Q: A phenylalanine is the only aromatic residue in this site, among glycines, aliphatic side chains and several positive charges. What protein does it belong to, and what is the binder?

A: The target is carbon monoxide dehydrogenase from an Acidobacteriota bacterium, possibly just one domain of it. The binder is an 88-residue helical minibinder. All structures here are computed, and every outcome is a predicted interface score with no experimental confirmation.

Q: These are the sequences.

Target: MKIEGSHLFKSPGEKVWNCLIDPQVLARCIPGCEKLELAGEDSYNAVLKIGIGALKGTFISHIRLQDKQPLSQYKLVVEGEGGLGFLKGEGLIRLAASGAETNVSYSGEVQIGGLIASVGQRMLQGFAKQTISRFFSSLARETEVASESALTSNN

Starting binder: HEEEENEKEIKKLFKEFIKLFKKFAKKYDELIEKLDEEENEEVFEEIDKLTAKFAKEFEKIAEKLVKAGASGPQLELMFRIARHEAFP

This is the structural model for those sequences.
């Protein structure tokens, strides 16, 4: 299953980059994430509660960031499994900053197997689109909340 | 006989599940289409409500299927038929 898209952030590239690589921020932004712990250099173990229609389950995931070029790009590698099936994926994430705005683009592939795959490619693509949309919406708020906190200080 | 009544009940519940899955899939696709618009928070809420509602209905059908003697492989087949009918 191929995935690709982009999101425009109203935040400078440094803020967007720092949020993307910060596990505390990621744990708040990844839908269904109950736990995200460092497992090694640029490696994380995650516990994700996932539901697609009638199928609900917990996935234990390993997440790796590779080939990081600060403020520019990195490769994301994800492997997950649980009682409902497995997921393997990798993608490229790229930032293009322009002043106070940053465009993040992504492209990659995901392999899905087990019972979860039985819902079909259309449902899986819809779920992926929803998940990515929620992630970027949450991430955008993280970059904006930090700015608003500074403004509301009034001192 | 009891086995014949259980088999009849399982077939009835399969039809109910397939109908429910098709209804969910159609509504879900409509909401996913809206995610290309600005201000997605209301769409997220609608997806959450839809998912929670249908999850409860699916769980009730699944419980009845297990009580009637449906096996794990039969439930997997039910999902496969439902997806084929929802997305021909």
């Amino acid at each position: 299953m191929k995935i690709e898209g982009s999101h425009l952030f109203k935040s400078p590239g440094e803020k967007v980059w720092n949020c993307l690589i910060d596990p505390q921020v990621l744990a708040r932004c990844i839908p269904g994430c109950e736990k995200l712990e460092l497992a090694g250099e640029d490696s994380y173990n995650a516990v994700l509660k996932i539901g697609i229609g009638a199928l609900k389950g917990t996935f234990i995931s390993h997440i790796r960031l590779q080939d990081k070029q600060p403020l520019s790009q990195y490769k994301l590698v994800v492997e997950g499994e649980g009682g409902l099936g497995f997921l393997k994926g990798e993608g490229l994430i790229r930032l293009a900053a322009s002043g106070a705005e940053t465009n993040v683009s992504y492209s990659g592939e995901v392999q899905i197997g087990g019972l979860i795959a039985s819902v079909g490619q259309r449902m899986l693509q819809g779920f992926a689109k929803q998940t990515i949309s929620r992630f970027f919406s949450s991430l955008a708020r993280e970059t904006e909340v930090a700015s608003e906190s500074a403004l509301t200080s009034n001192n | 006989h009891e086995e014949e009544e259980n088999e009849k009940e399982i077939k009835k519940l399969f039809k109910e599940f397939i109908k429910l899955f098709k209804k969910f899939a159609k509504k879900y696709d409509e909401l996913i289409e809206k995610l290309d618009e600005e201000e997605n928070e209301e769409v997220f809420e609608e997806i959450d409500k839809l998912t929670a509602k249908f999850a409860k209905e699916f769980e009730k059908i699944a419980e009845k299927l297990v009580k009637a003697g449906a096996s794990g492989p039969q439930l997997e087949l039910m999902f496969r038929i439902a997806r084929h009918e929802a997305f021909p």

With that binder as the baseline, what does Ile32Phe/Arg83Asp/Phe87Tyr do?

A: It gives a better predicted binder, which becomes the baseline. In the binder's first helix, Ile32 lies against target Gly126, Lys129 and Gln130, while Phe32 covers Gly126 and Phe127. A flat ring may suit the space beside a glycine. In the third helix, Asp83 gives up the arginine's hydrogen bonds to the backbone of target Ala117 and Ser118, keeping only contact with Gly120. Near the binder's end, Tyr87 stays on target Arg122 but leaves Met123. No mutation can be credited individually.

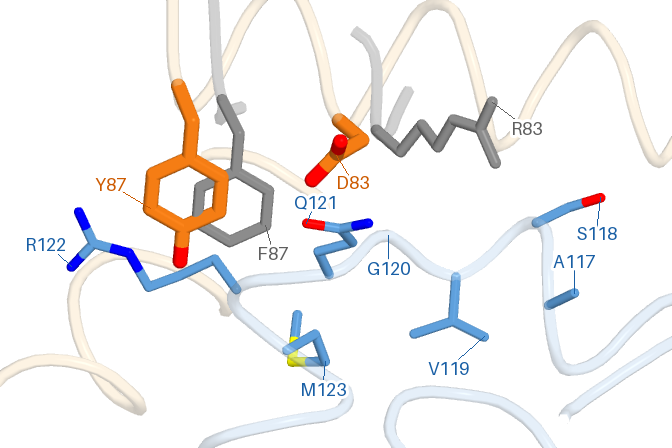
Arg83Asp and Phe87Tyr near target Ser118, Gly120 and Arg122, with old side chains gray, new ones orange and target residues blue. These views use one predicted model apiece and draw its polar contacts as dashes; the text goes by what most predictions agree on, which may be fewer bonds.

Q: What about Tyr28Phe in the first helix?

A: Predicted binding is much weaker. Tyr28 rests on target Gly53, Met123 and Phe127, and without its hydroxyl the binder has no reliable placement. The hydroxyl seems to matter in this baseline, though the contacts do not show why.

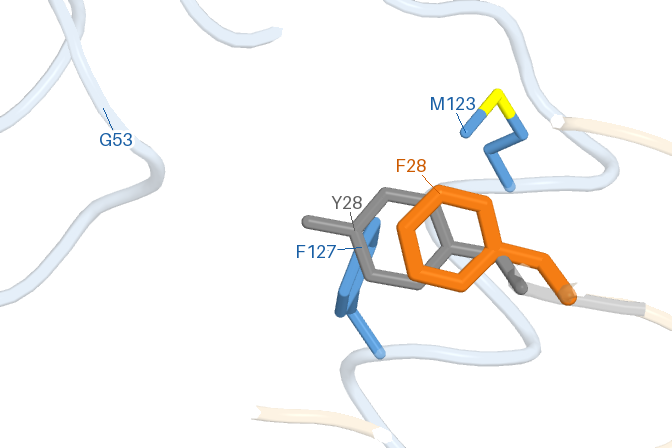
Tyr28Phe beside target Gly53, Met123 and Phe127.

Q: How does Asp36Tyr/Ile47Glu/Phe79Ser fare?

A: It is far inferior by the score, and its position on the target is uncertain. In the baseline, Asp36 forms a salt bridge with target Lys129, Ile47 touches Gln130, and Phe79 fits against Leu55, Leu115, Ser118 and Val119. Losing a charge pair and much hydrophobic surface at once could explain the drop.

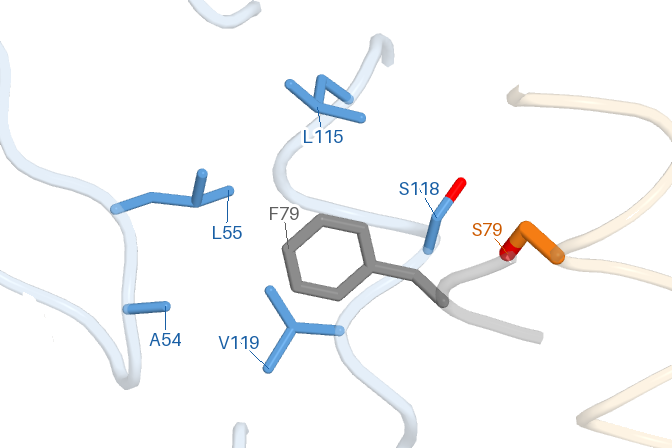
Phe79Ser, laid onto the baseline pose, near target Leu55, Leu115 and Val119.

Q: And Phe54Met/Glu76Lys/Tyr87Phe?

A: This is a much poorer predicted binder, with no dependable binding mode. Binder Phe54 covers target Gly53 and Ala54, Glu76 touches Leu115, and Tyr87 lies along Arg122. The step trades a rigid ring for a flexible chain, brings positive charge to an already basic site and removes a hydroxyl. Any of these might contribute.

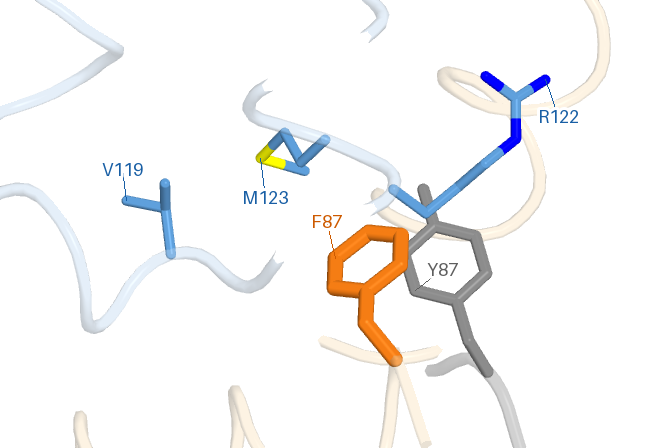
Tyr87Phe near target Val119, Arg122 and Met123.

Q: What follows from Phe32Tyr/Phe44Met/Ala52Pro/Ala55Ser?

A: The step is predicted to be strongly deleterious, leaving no trustworthy pose. It alters the binder's ring on target Gly126 and Phe127, and removes the one on Ser133, Arg134 and Ser137. Binder Ala55 meets target Lys56, which Ala52 only grazes. Proline could also distort the second helix, since it cannot donate a backbone hydrogen bond.

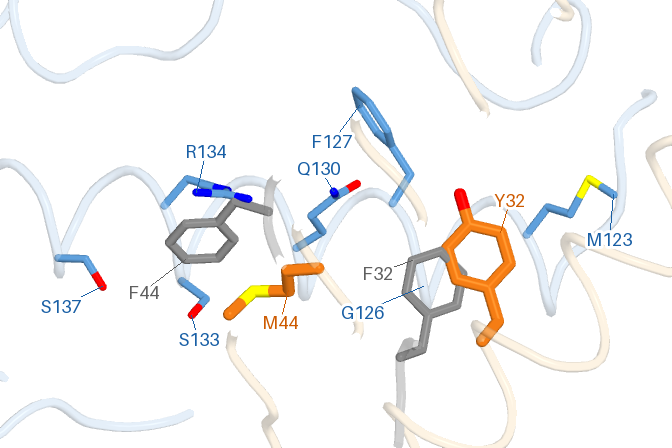
Phe32Tyr and Phe44Met along the target helix bearing Phe127 and Arg134.

Q: What does Phe44Tyr/Ala55Phe/Phe58Leu do to the second helix?

A: Predicted binding falls sharply, and the docking becomes doubtful. Position 44 gains a hydroxyl, a bulky ring replaces the alanine against target Lys56, and leucine replaces the ring on Ala54 and Leu55. Crowding at one spot and a gap at another are plausible but unproven.

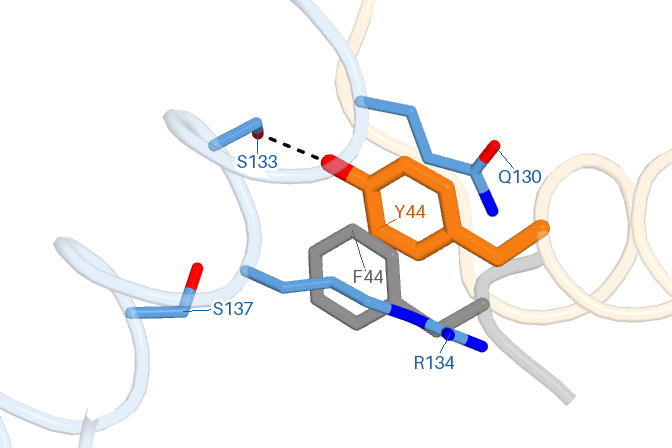
Phe44Tyr facing target Gln130, Ser133, Arg134 and Ser137.

Q: How about Phe21Tyr/Phe44Lys/Phe79Trp?

A: By the score it is far inferior, with no convincing arrangement of the chains. Binder Phe21 touches target Met123, where a hydroxyl may lack a partner. Lys44 would bring positive charge toward Arg134, and Trp79 may be too large for the patch around Leu55 and Leu115.

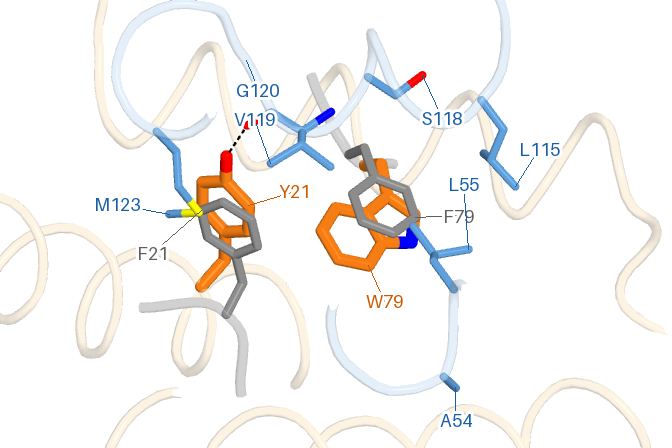
Phe79Trp and Phe21Tyr near target Leu55, Leu115 and Met123.

Q: Where does Phe44Leu/Ile47Asn/Phe54Ser lead?

A: To a much poorer predicted binder that cannot be placed with confidence. These mutations shrink or make polar the binder side chains lying on target Arg134, Gln130 and the Gly53 turn, respectively. The second helix probably loses too much packing surface.

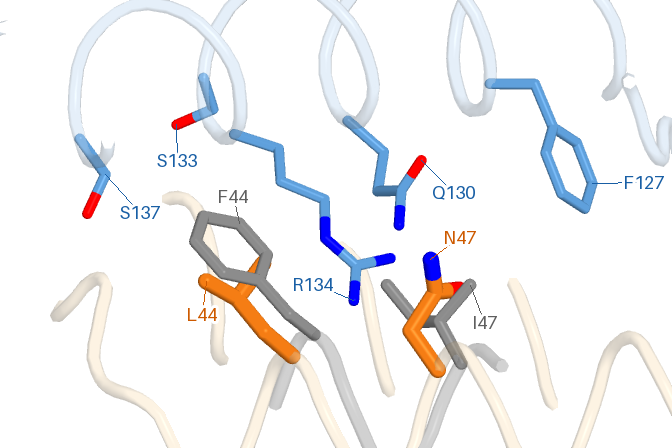
Phe44Leu and Ile47Asn, laid onto the baseline pose, near target Phe127, Gln130 and Arg134.

Q: What does Phe54Tyr do alone?

A: It is predicted to be strongly deleterious, and the pose is no longer reliable. Binder Phe54 lies on target Gly53 and Ala54, so the added hydroxyl may find neither room nor a partner. Methionine and serine here also come with large drops, though in company. Together they suggest a preference for a plain aromatic ring.

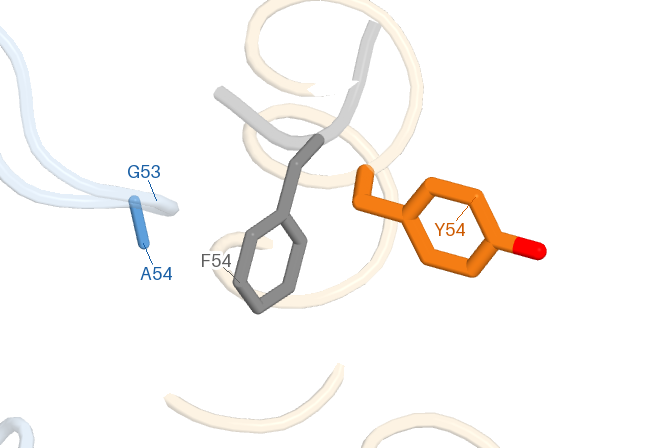
Phe54Tyr against target Gly53 and Ala54.

Q: And Phe44His alone?

A: Predicted binding is stronger, and this becomes the baseline. Phe44 lies on target Ser133, Arg134 and Ser137. His44 keeps Ser133 and Arg134, lets go of Ser137, and both touches and hydrogen-bonds to Gln130. A compact polar ring appears to suit this polar stretch. The earlier replacements here all came with other mutations, so they cannot be ranked cleanly. Nearby, binder Phe32 now reaches Gln130, and Glu41 switches its salt bridge from target Arg141 to Arg134.

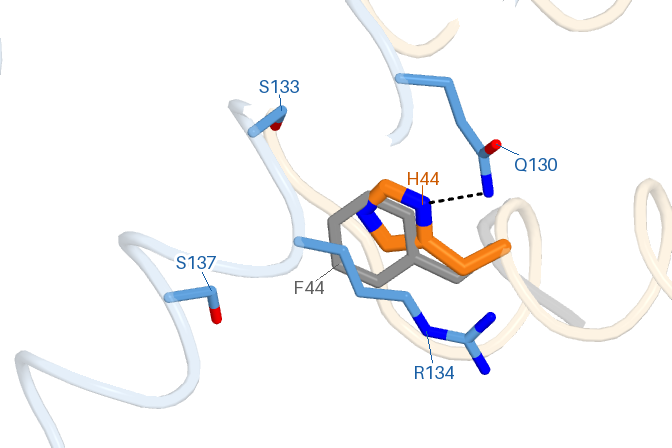
Phe44His beside target Gln130, Ser133, Arg134 and Ser137.

Q: From there, what about Glu39Gln/His44Gln/Glu45Asp/Ala55Phe?

A: The variant is far inferior by the score and has no settled pose. It neutralizes the binder's loop residue Glu39, which hydrogen-bonds to target Ser133, and removes the histidine ring from Gln130. It also shortens Glu45, which only brushes Arg134, and again puts bulk against Lys56. The causes cannot be separated.

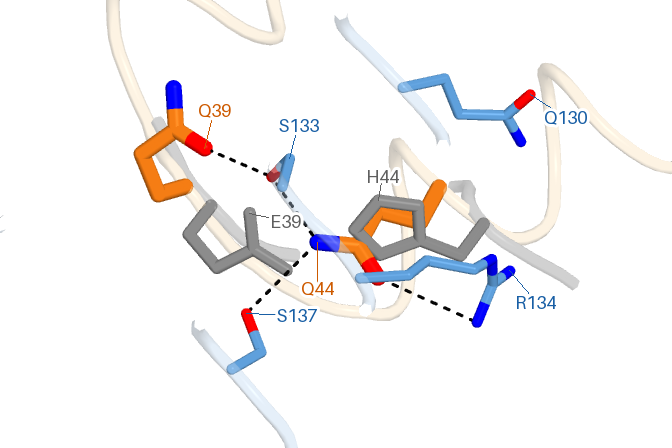
His44Gln and Glu39Gln near target Gln130, Ser133 and Ser137.

Q: How does Tyr28Phe behave with His44 present?

A: It again makes a much poorer predicted binder, although a pose is retained. Phe28 keeps target Met123 and Phe127 but loses Gly53. Binder Glu39 gains a hydrogen bond to Ser137, while Asp36 loses its salt bridge to Lys129, Phe32 leaves Gln130 and Phe79 leaves Ala54. The lost reach toward Gly53 may loosen the wider interface.

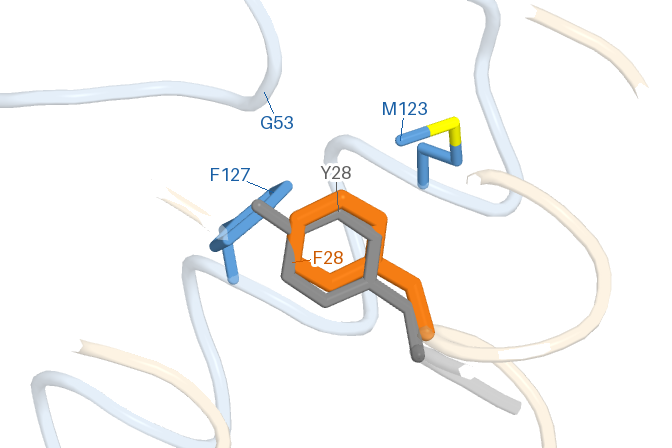
Tyr28Phe with target Gly53, Met123 and Phe127.

Q: What happens with Tyr28Phe/Thr51Gln/Ala55Ile?

A: Predicted binding is much weaker than the baseline's. Phe28 again misses target Gly53, and the Lys129 salt bridge is again absent. In the binder's second helix, Thr51 touches target Gly51, whereas Gln51 lies on Phe127 instead. Ile55 gives up the alanine's contact with Lys56 and merely skims Ile52. Its branched bulk may hold the helix away from that strand.

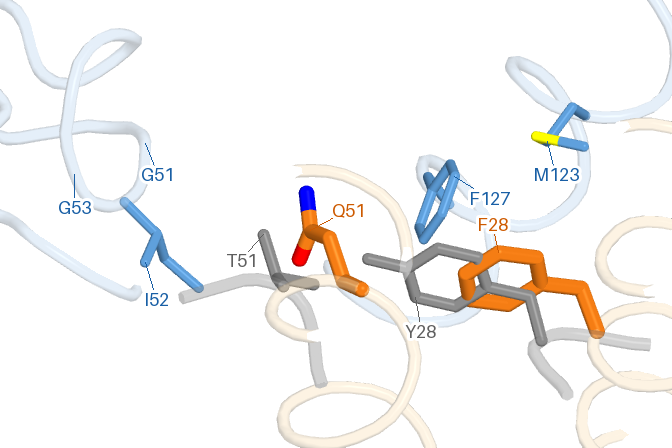
Tyr28Phe and Thr51Gln among target Gly51, Gly53, Met123 and Phe127.

Q: And Tyr28Ala/Thr51Val/Asp83Glu?

A: That is predicted to be strongly deleterious. Ala28 reaches only target Met123, Val51 moves from Gly51 to Phe127, and Glu83 adds Val119 to its Gly120 contact. Binder Phe24 comes onto Met123 and Phe127, but Phe21 leaves Met123 and Phe54 leaves Gly53 and Ala54. The aromatic cluster seems to rearrange around the missing ring, uncovering the target's turn.

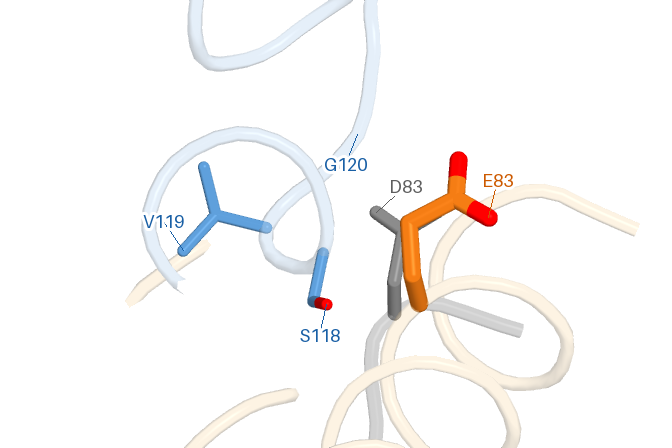
Asp83Glu beside target Ser118, Val119 and Gly120.

Q: What does Phe32Tyr do by itself?

A: It yields a much poorer predicted binder whose placement is unresolved. Phe32 sits on target Gly126, Phe127 and Gln130, and that close fit may not accommodate a hydroxyl. This mutation might also account for the drop in the earlier step that contained it.

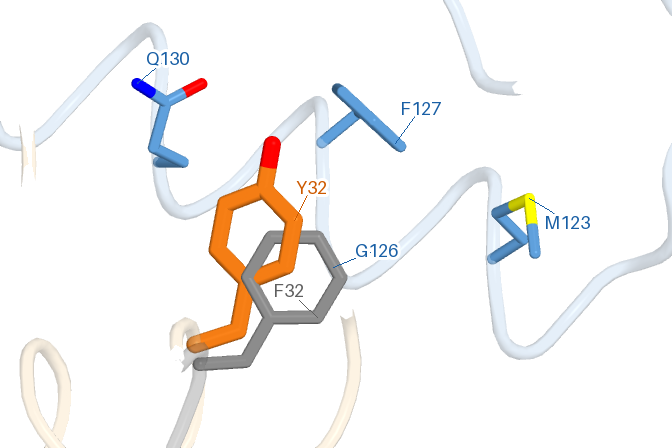
Phe32Tyr, laid onto the baseline pose, near target Gly126, Phe127 and Gln130.

Q: How about Asp36Glu/Glu41Met/Glu45Ser?

A: The score marks it as far inferior. Glu36 still touches target Lys129 but forms no salt bridge. Met41 loses the salt bridge to Arg134, and neither it nor Ser45 holds a steady target contact. His44 shifts its hydrogen bond from Gln130 to Ser133. The loss of charge pairing is a likely cause, and even keeping an acid at position 36 does not preserve its bridge here.

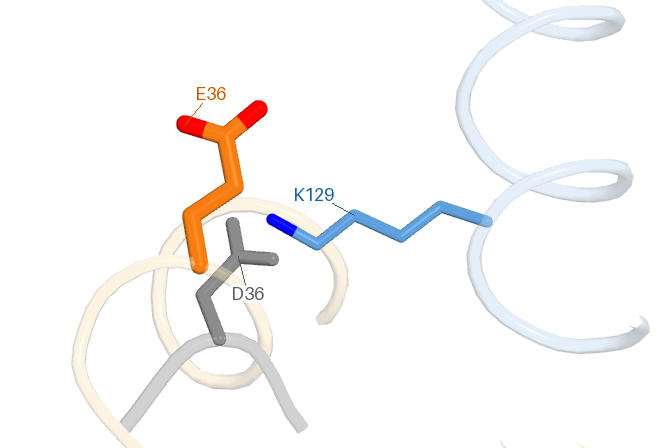
Asp36Glu next to target Lys129.

Q: What about Asp36Arg/Phe58Val/Phe79Met?

A: Predicted binding is much weaker, with no credible pose. Arg36 would face target Lys129 with a like charge. The other mutations remove binder rings from target Ala54 and Leu55, and in Phe79's case from Leu115, Ser118 and Val119 too. Repulsion and lost packing could both contribute.

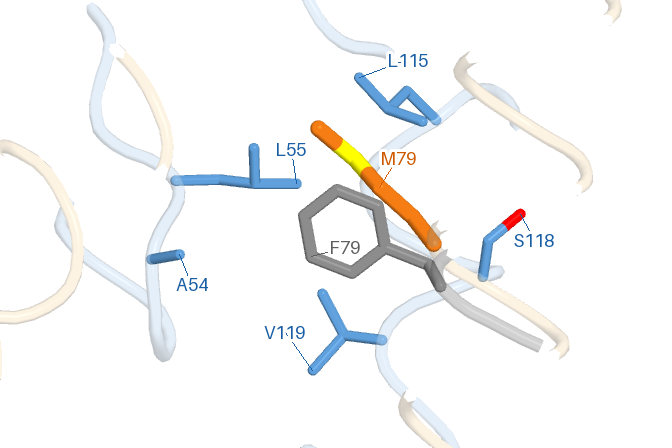
Phe79Met, laid onto the baseline pose, near target Leu55, Leu115 and Val119.

Q: And Phe14Val/Tyr28Phe/Glu45Asp/Thr51Gln?

A: This step is predicted to be beneficial and becomes the baseline. Binder position 14 has no steady target contact before or after. Phe28 holds target Met123 and Phe127 without Gly53, but Gln51 now touches Gly51 and Phe127 and hydrogen-bonds to the backbone of Gly53 and Leu55. Asp45 forms a salt bridge with Arg134, which Glu45 hardly reached, while Phe79 loses Val119.

Gln51 may supply the hold on the turn that Phe28 gives up. Yet the same pair fares badly alongside Ala55Ile, so keeping Ala55, or adding Val14 or Asp45, may matter. No mutation earns the credit alone.

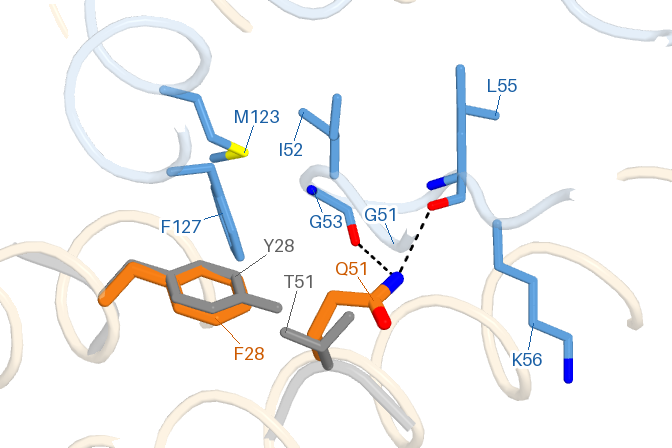
Thr51Gln and Tyr28Phe among target Gly51, Gly53, Leu55, Met123 and Phe127.

Q: Which design is best overall?

A: This last baseline, which is far superior to the start by the score and has a confidently predicted interface. It carries Phe14Val/Tyr28Phe/Ile32Phe/Phe44His/Glu45Asp/Thr51Gln/Arg83Asp/Phe87Tyr.

Final binder: HEEEENEKEIKKLVKEFIKLFKKFAKKFDELFEKLDEEENEEVHDEIDKLQAKFAKEFEKIAEKLVKAGASGPQLELMFRIADHEAYP

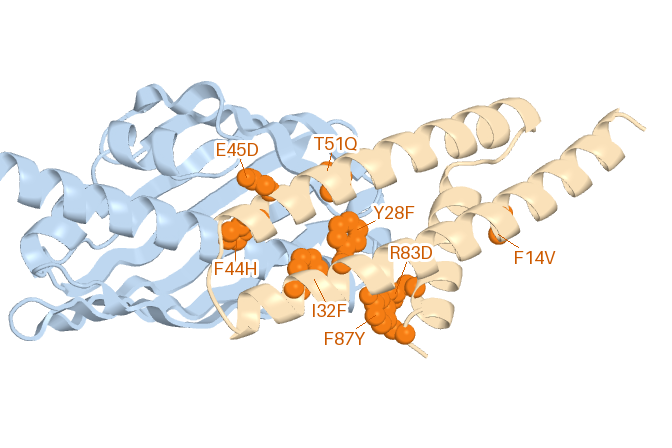
The final complex, target pale blue and binder pale orange, with side chains that differ from the start as orange spheres.

Q: What does this target want from a binder?

A: The predictions favor an aromatic core: binder Phe21, Phe28 and Phe32 over target Met123, Gly126 and Phe127, and Phe54, Phe58 and Phe79 over the Gly53 to Leu55 turn and Leu115. They also favor a hold on that turn from Tyr28 or from Gln51's backbone hydrogen bonds, with a small Ala55 nearby.

On the polar side, they favor histidine at 44 against target Gln130, and acids facing the positive charges: Asp29 for Arg122, Asp36 for Lys129, and Glu41, Asp45 and Asp48 for Arg134.

The clearest things to avoid are hydroxyls on binder rings 32 and 54, and Tyr28Phe unaccompanied. Evidence from combined mutations also argues against bulk at 55, replacing Phe58 or Phe79, and removing or reversing the acids that pair with the target's basic residues.